Q: What chemical problem does this site on the DUF2513 domain-containing protein from Adlercreutzia pose?

A: Its strands and loops mix aromatic rings and small nonpolar groups with hydroxyls and a lysine. A binder must cover the greasy surface without stranding the polar groups. All structures and outcomes here are computed by a model, not measured.

Q: The target is: MRRDMDLVRRILKDMAEAGGPLKASAFVTEGTTFEEVCYHFRIMDEAGLIKATVTYAGDAPYFAVASELTWEGNDFLATVESDTIWQKVKSRVAKATGDASFSVFKAVAVKMTEAAVMAGL

The starting minibinder is: NNEIIMSKPSGKITKKDLIKALRTFMAIPGFKVKLDPEALKDFTPEERKEVLSTYEKLQKKQQ

Computed backbone of the complex, before any changes:
């Protein structure tokens, strides 16, 4: 499965607003499967953005909860929370590399935020 | 109150897997887990009894 940065941002935003645990099933849409959400919970937990637990029945994910937004996850969200900044960051990364790590997305978002502030001066 | 309802999975689950999931999520501090009775509907009466007994023990440990 591939990383979907819009889904990552949505998970972080919803966790910040909820102030408590969220089930993976809450993020399932016609465009986003339960397996895809569980994959993102797992990689975001591994990256230290959230605390999440995924359980399995055999090889298939069965039940999953994102229980905590970490300091790093909240800090990442703060850099990419603006829809305007987010769209610019995604466009810039897509032009340059096609895909990038969480830290690269954050670094680009910081630079875009600085440029936006300077332009408004 | 941050309650999470453990629901019937989209696929089959064994008694062992459900008990493992209950132990896993109910060990998380401040995490309140409710077991949806529909999650047990495909189990035998003996299996349901074991799952429910385990769930009740885990609830007491959280208190």
């Amino acid at each position: 499965m591939r990383r979907d940065m819009d889904l990552v941002r949505r998970i972080l935003k919803d966790m910040a607003e909820a102030g408590g645990p969220l089930k993976a099933s809450a993020f399932v849409t016609e465009g986003t499967t339960f397996e895809e959400v569980c994959y993102h919970f797992r990689i975001m937990d591994e990256a230290g953005l959230i605390k999440a637990t995924v359980t399995y029945a055999g090889d298939a994910p069965y039940f999953a909860v994102a229980s905590e937004l970490t300091w790093e996850g909240n800090d990442f969200l703060a850099t990419v929370e603006s829809d305007t900044i987010w769209q610019k960051v995604k466009s810039r990364v897509a032009k340059a590399t096609g895909d990038a790590s969480f830290s690269v997305f954050k670094a680009v978002a910081v630079k875009m935020t600085e440029a936006a502030v300077m332009a408004g001066l | 109150n941050n309650e999470i309802i453990m629901s019937k999975p989209s696929g089959k689950i064994t008694k062992k897997d459900l008990i493992k999931a209950l132990r896993t999520f109910m060990a998380i501090p401040g995490f309140k887990v409710k077991l949806d009775p529909e999650a047990l509907k495909d189990f035998t009466p003996e299996e349901r009894k074991e799952v429910l007994s385990t769930y009740e023990k885990l609830q007491k440990k959280q208190q």

The start is our running best. In its first helix, D17 rests against target A57, while its loop residue F31 covers target P21, V65 and S67. Does D17Y/F31L damage binding?

A: It does; predicted binding suffers, and the model cannot place the binder reliably. The two replacements come together, so neither can be blamed alone. The start stays.

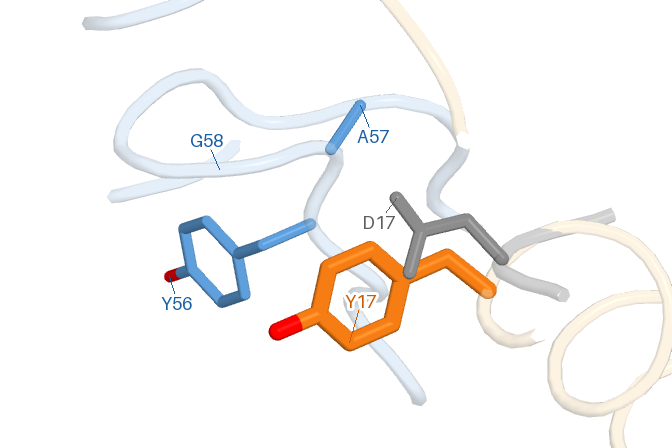
D17Y near target Y56, A57 and G58, with the old side chain gray, the new one orange and target residues blue. Each close-up shows one of several predicted models, with close polar atoms joined by dashes; the text follows the consensus of the predictions, so the two can differ.

Q: Binder A21, in the same helix, lies against target T55 and Y62. Is A21L bad news?

A: Yes, predicted binding falls, and no trustworthy pose emerges. Leucine may be too large where the helix approaches the target, so A21 stays.

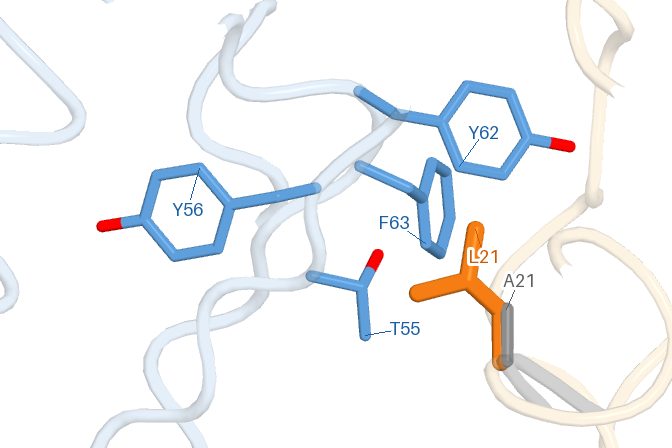
A21L laid onto the earlier pose, near target T55, Y62 and F63.

Q: A turn along, binder T24 touches target T55. Would T24V beat the running best?

A: Probably not; it is predicted to fall short, with an uncertain pose. Valine has threonine's shape but no hydroxyl, so polarity may matter here. T24 stays.

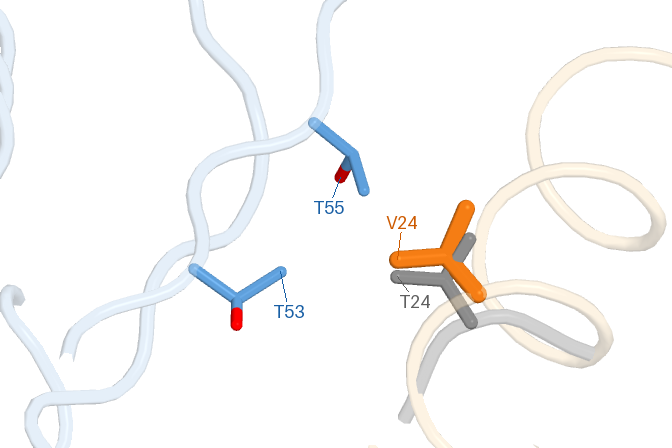
T24V near target T53 and T55.

Q: Binder loop residue S10 has no lasting target contact. Does S10P make the binder less sticky?

A: No, it is predicted to be stickier, and becomes the running best. The pose shifts, and P10 meets target A57, A60 and Y62. Binder M6 and S7 also reach Y62 as A21 leaves it, and E3 replaces I5 in a backbone hydrogen bond to target K23. Proline probably stiffens the loop while adding nonpolar surface.

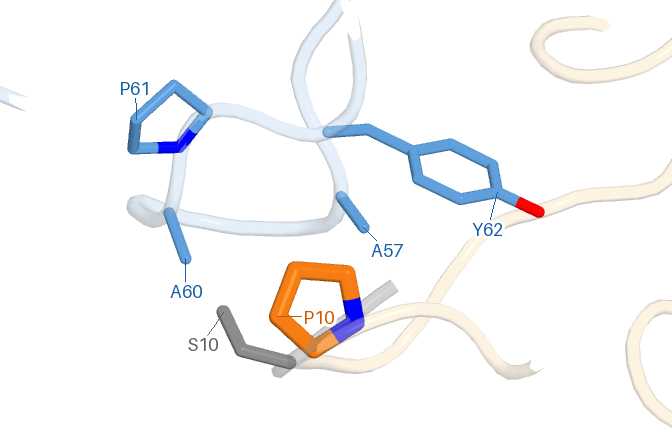
S10P near target A57, A60 and Y62, with the old binder laid onto the new pose.

Q: In this pose, neither binder N2, near the chain's start, nor D17 touches the target steadily. What does N2R/D17H do?

A: It greatly impairs predicted binding and leaves no dependable pose. The contacts offer no explanation, and both replacements are dropped.

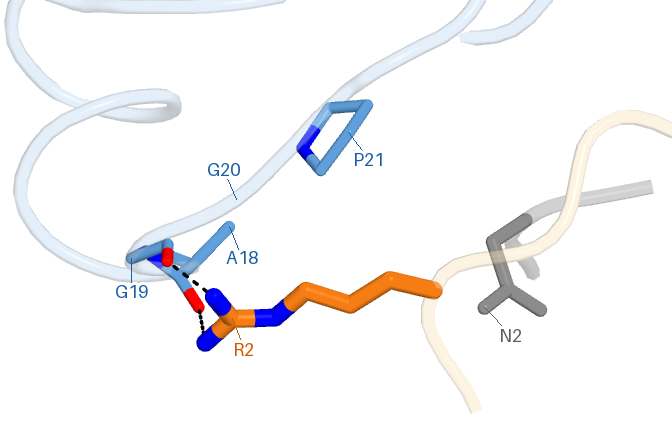
N2R near target G19, G20 and P21.

Q: Binder loop residue S7 makes a backbone hydrogen bond to target Y62, and helix residue F25 covers target T53, T55, F63 and V65. Does S7D/F25M harm binding?

A: It doesn't; predicted binding improves, giving a new running best. D7 keeps the hydrogen bond and adds a salt bridge to target K23. M25 keeps the ring's partners and reaches target A64, while binder I5 regains its bond to K23. Charge pairing and methionine's flexibility could each help, but their shares are unknown.

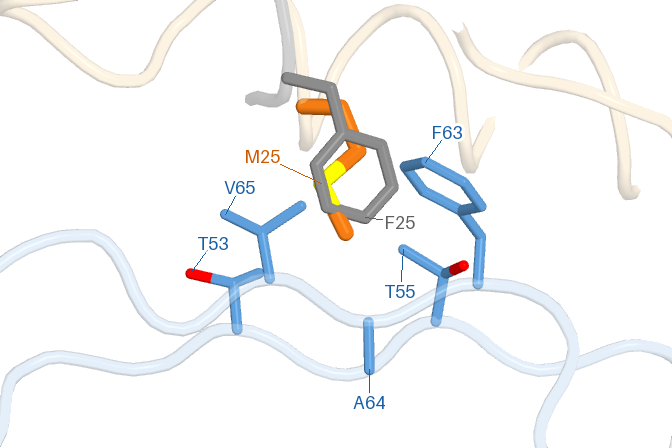
F25M near target T53, T55, F63, A64 and V65.

Q: Binder D17 now touches target A57 and hydrogen-bonds to the backbone of target G58. Is D17Y alone bad news?

A: Yes, very bad news in the prediction, with no credible placement. Tyrosine may crowd this spot and fail to reproduce aspartate's polar contact. D17 stays.

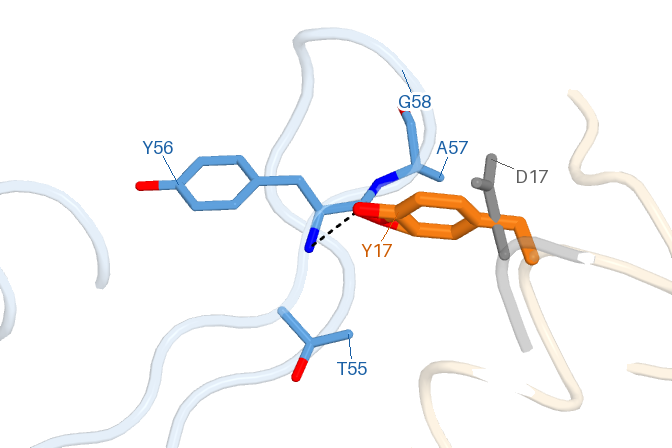
D17Y near target Y56, A57 and G58.

Q: Binder T24 still sits against target T55. Would T24H outdo the running best?

A: Probably not; they are predicted to be even. H24 only grazes target T53 and T55, and binder D7 loses its bond to target Y62. Since histidine is tolerated and valine is not, polarity may count more than close fit, though their backgrounds differ. T24 stays.

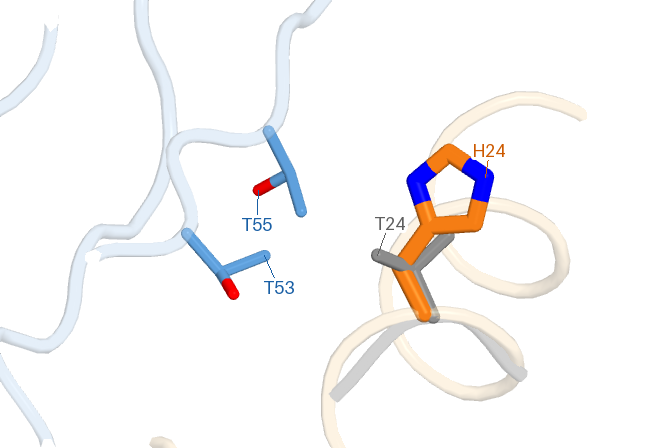
T24H near target T53 and T55.

Q: Binder F31 lies over target P21, V65 and S67. Does F31Y reduce stickiness?

A: No, the model finds it about equally sticky. Y31 keeps the same partners, though binder D7's bond to target Y62 and M25's contact with target A64 lapse. The ring seems to do the work with or without a hydroxyl. F31 stays.

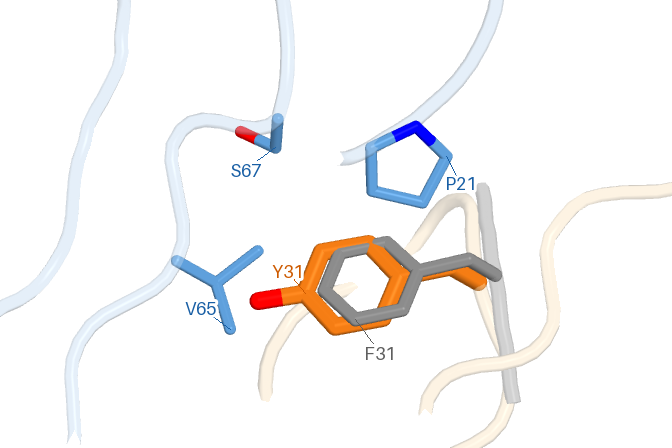
F31Y near target P21, V65 and S67.

Q: Binder G11, in the loop, makes no persistent target contact. How does G11I affect binding?

A: It enhances predicted binding and becomes the running best. I11 settles against target A60 and Y62, probably burying surface that glycine cannot cover. Binder P10 gains contact with Y62 as M6 and D7 lose theirs, and I4 extends to target L22 and V65.

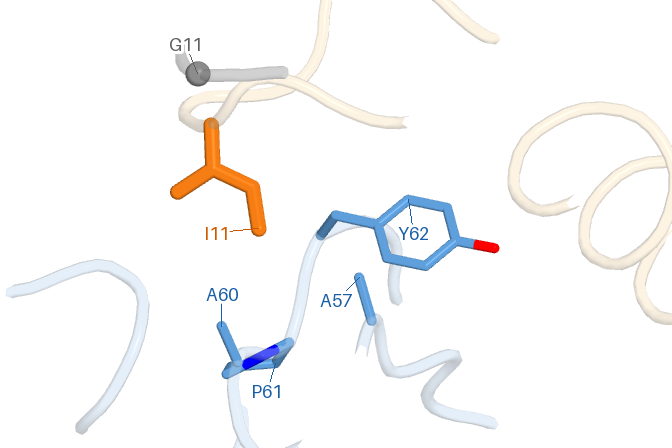
G11I near target A57, A60, P61 and Y62.

Q: Binder D17 now leans on target Y62 and makes a backbone hydrogen bond with it. Does D17H damage binding?

A: It does; predicted binding suffers badly and the pose becomes unreliable. A ring may be hard to accommodate in this version of the interface. D17 stays.

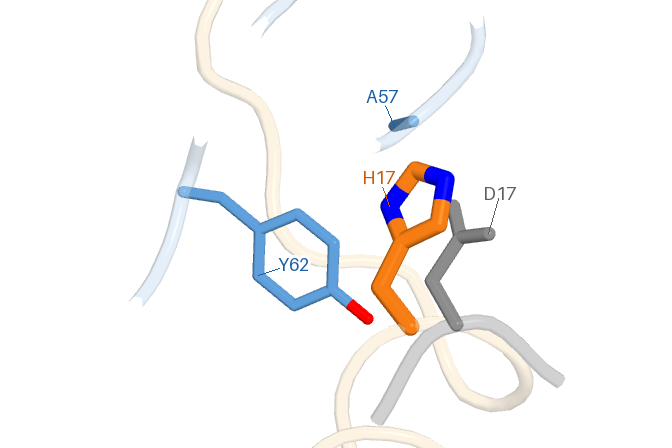
D17H laid onto the earlier pose, near target A57 and Y62.

Q: Binder N2 just brushes target P21. Is N2R by itself bad news?

A: Yes, the predicted loss is large, and the model finds no convincing pose. So faint a contact does not explain it. N2 stays.

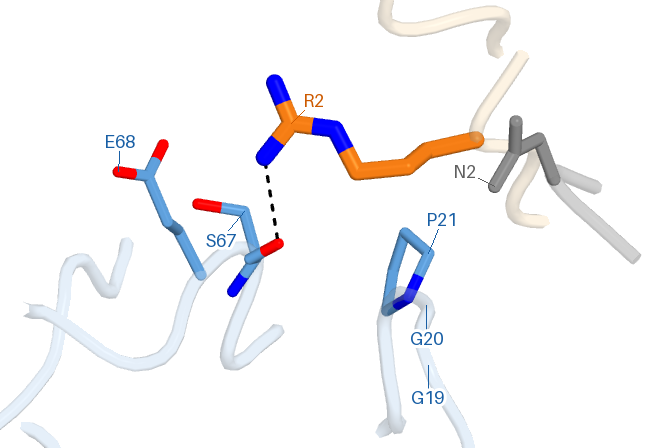
N2R near target G20, P21, S67 and E68.

Q: Binder I4, on the strand, nestles among target P21, L22, K23, F63 and V65. Would I4V beat the running best?

A: Probably not; it is predicted to fall far short. V4 retains only K23. Being one carbon shorter, valine apparently cannot span this nonpolar patch, so I4 stays.

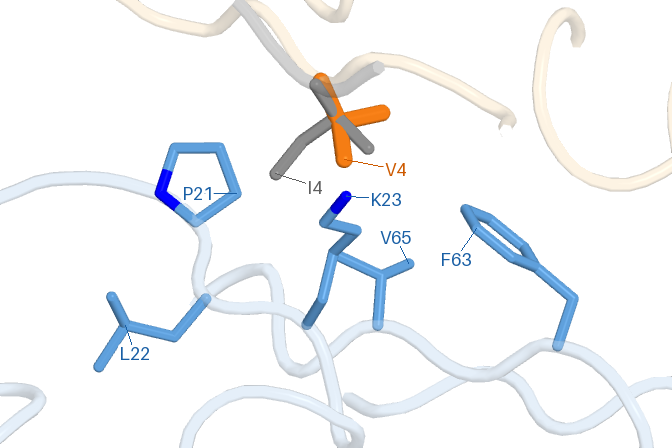
I4V near target P21, L22, K23, F63 and V65.

Q: Binder strand residue M6 touches target F63, and A21 lies against target T55 and Y62. Does M6F/A21G make the binder less sticky?

A: No, it is modelled as stickier and becomes the running best. F6 meets F63, G21 makes a backbone hydrogen bond to Y62, and binder I4 leaves target L22. Aromatic contact may help, as may a closer approach of the helix, but neither replacement is isolated.

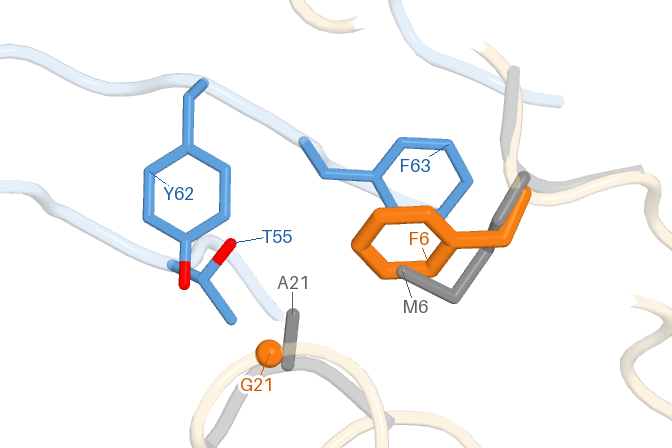
A21G and M6F near target T55, Y62 and F63.

Q: Given that backbone bond from binder G21 to target Y62, what does G21L do?

A: It severely impairs predicted binding, leaving the placement in doubt. Leucine loses to both alanine and glycine here, which suggests there is little room. G21 stays.

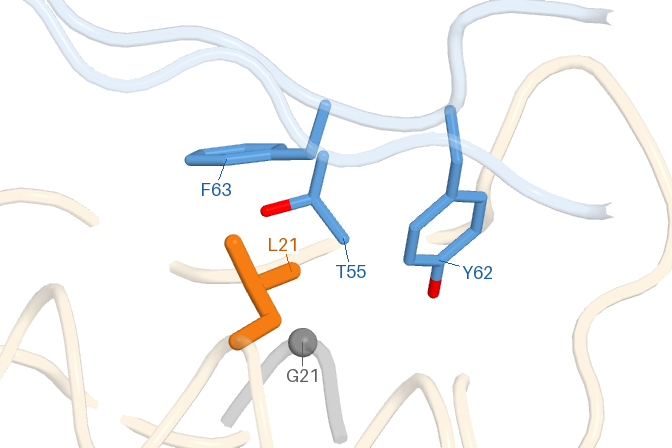
G21L near target T55, Y62 and F63.

Q: Binder F6 contacts target F63, while D17 touches target A57 and Y62, with a backbone bond to the latter. Does F6L/D17H hurt binding?

A: It doesn't; predicted binding is stable. Both new residues keep their partners. Binder P9 and L18 gain target F63 as I4 loses it, and P10 leaves Y62. Histidine's earlier cost thus depends on context; perhaps G21 or L6 allows an adjustment. Neither replacement is kept.

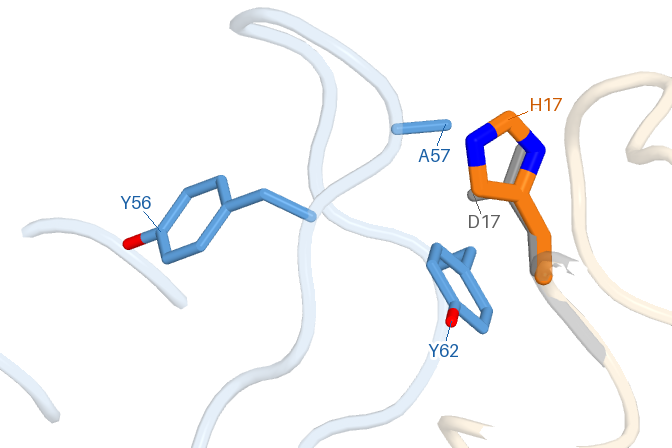
D17H near target Y56, A57 and Y62.

Q: Binder I4 contacts target P21, K23 and F63, and P10 contacts target F34 and Y62. Is I4M/P10D bad news?

A: No, the prediction is neither good nor bad. M4 trades P21 for target V65, D10 has no stable partner, and binder I11 loses target A60. Methionine seems long enough for the patch, and proline may matter less by now, though opposing effects could cancel. The running best stands.

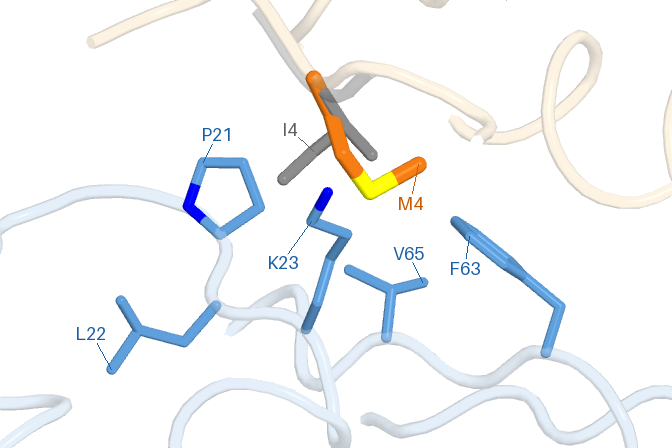
I4M near target P21, K23, F63 and V65.

Q: Binder I5 bonds to target K23 through its backbone. Would I5Y beat the running best?

A: Probably not; the model has them level. Y5 keeps the bond, and binder F6 gains contact with target Y62. A backbone interaction plausibly cares little about the side chain. I5 stays.

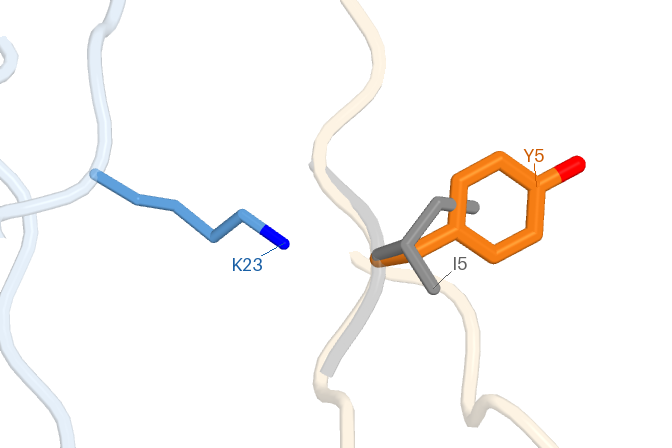
I5Y near target K23.

Q: Binder I4 lies against target P21, K23 and F63, and F6 against F63 too. Does I4V/F6S reduce stickiness?

A: Yes, it is predicted to be far less sticky, with no secure pose. Both replacements remove nonpolar bulk from the strand. I4V is costly even alone, so serine's share is unclear. Both are dropped.

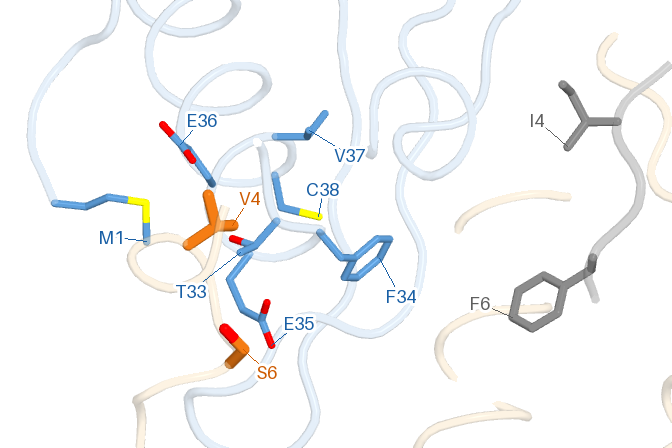
I4V and F6S laid onto the earlier pose, with target M1 and T33 through C38 drawn.

Q: Which design is best overall?

A: The one carrying M6F/S7D/S10P/G11I/A21G/F25M, whose interface is confidently modelled and whose predicted binding far exceeds the start's.

Its sequence is: NNEIIFDKPPIKITKKDLIKGLRTMMAIPGFKVKLDPEALKDFTPEERKEVLSTYEKLQKKQQ

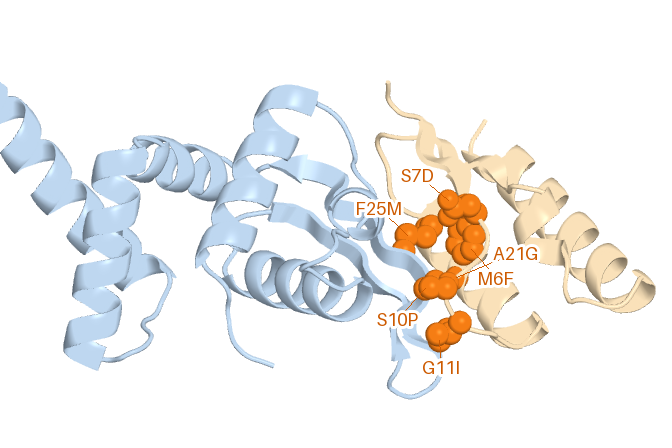
The whole final complex, with the target pale blue, the binder pale orange and side chains that differ from the start as orange spheres.

Q: What does this target want from a binder?

A: The predictions favor nonpolar cover for target Y62 and F63. On the binder's strand, that means isoleucine or perhaps methionine at 4 and a sizeable hydrophobic residue at 6. Target K23 takes a backbone bond from position 5 and a salt bridge from aspartate at 7. In the loop, isoleucine at 11 covers target A60 and Y62, and proline at 10 helps, though it may be replaceable.

Along the binder's helix, the predictions favor aspartate at 17, a tiny residue at 21, a polar one at 24, and methionine at 25 over target T53, F63, A64 and V65. Beyond it, an aromatic ring at 31 suits target P21, V65 and S67. They argue against arginine at 2, valine at 4 or 24, leucine at 21 and tyrosine at 17, where histidine is tolerated in only one setting.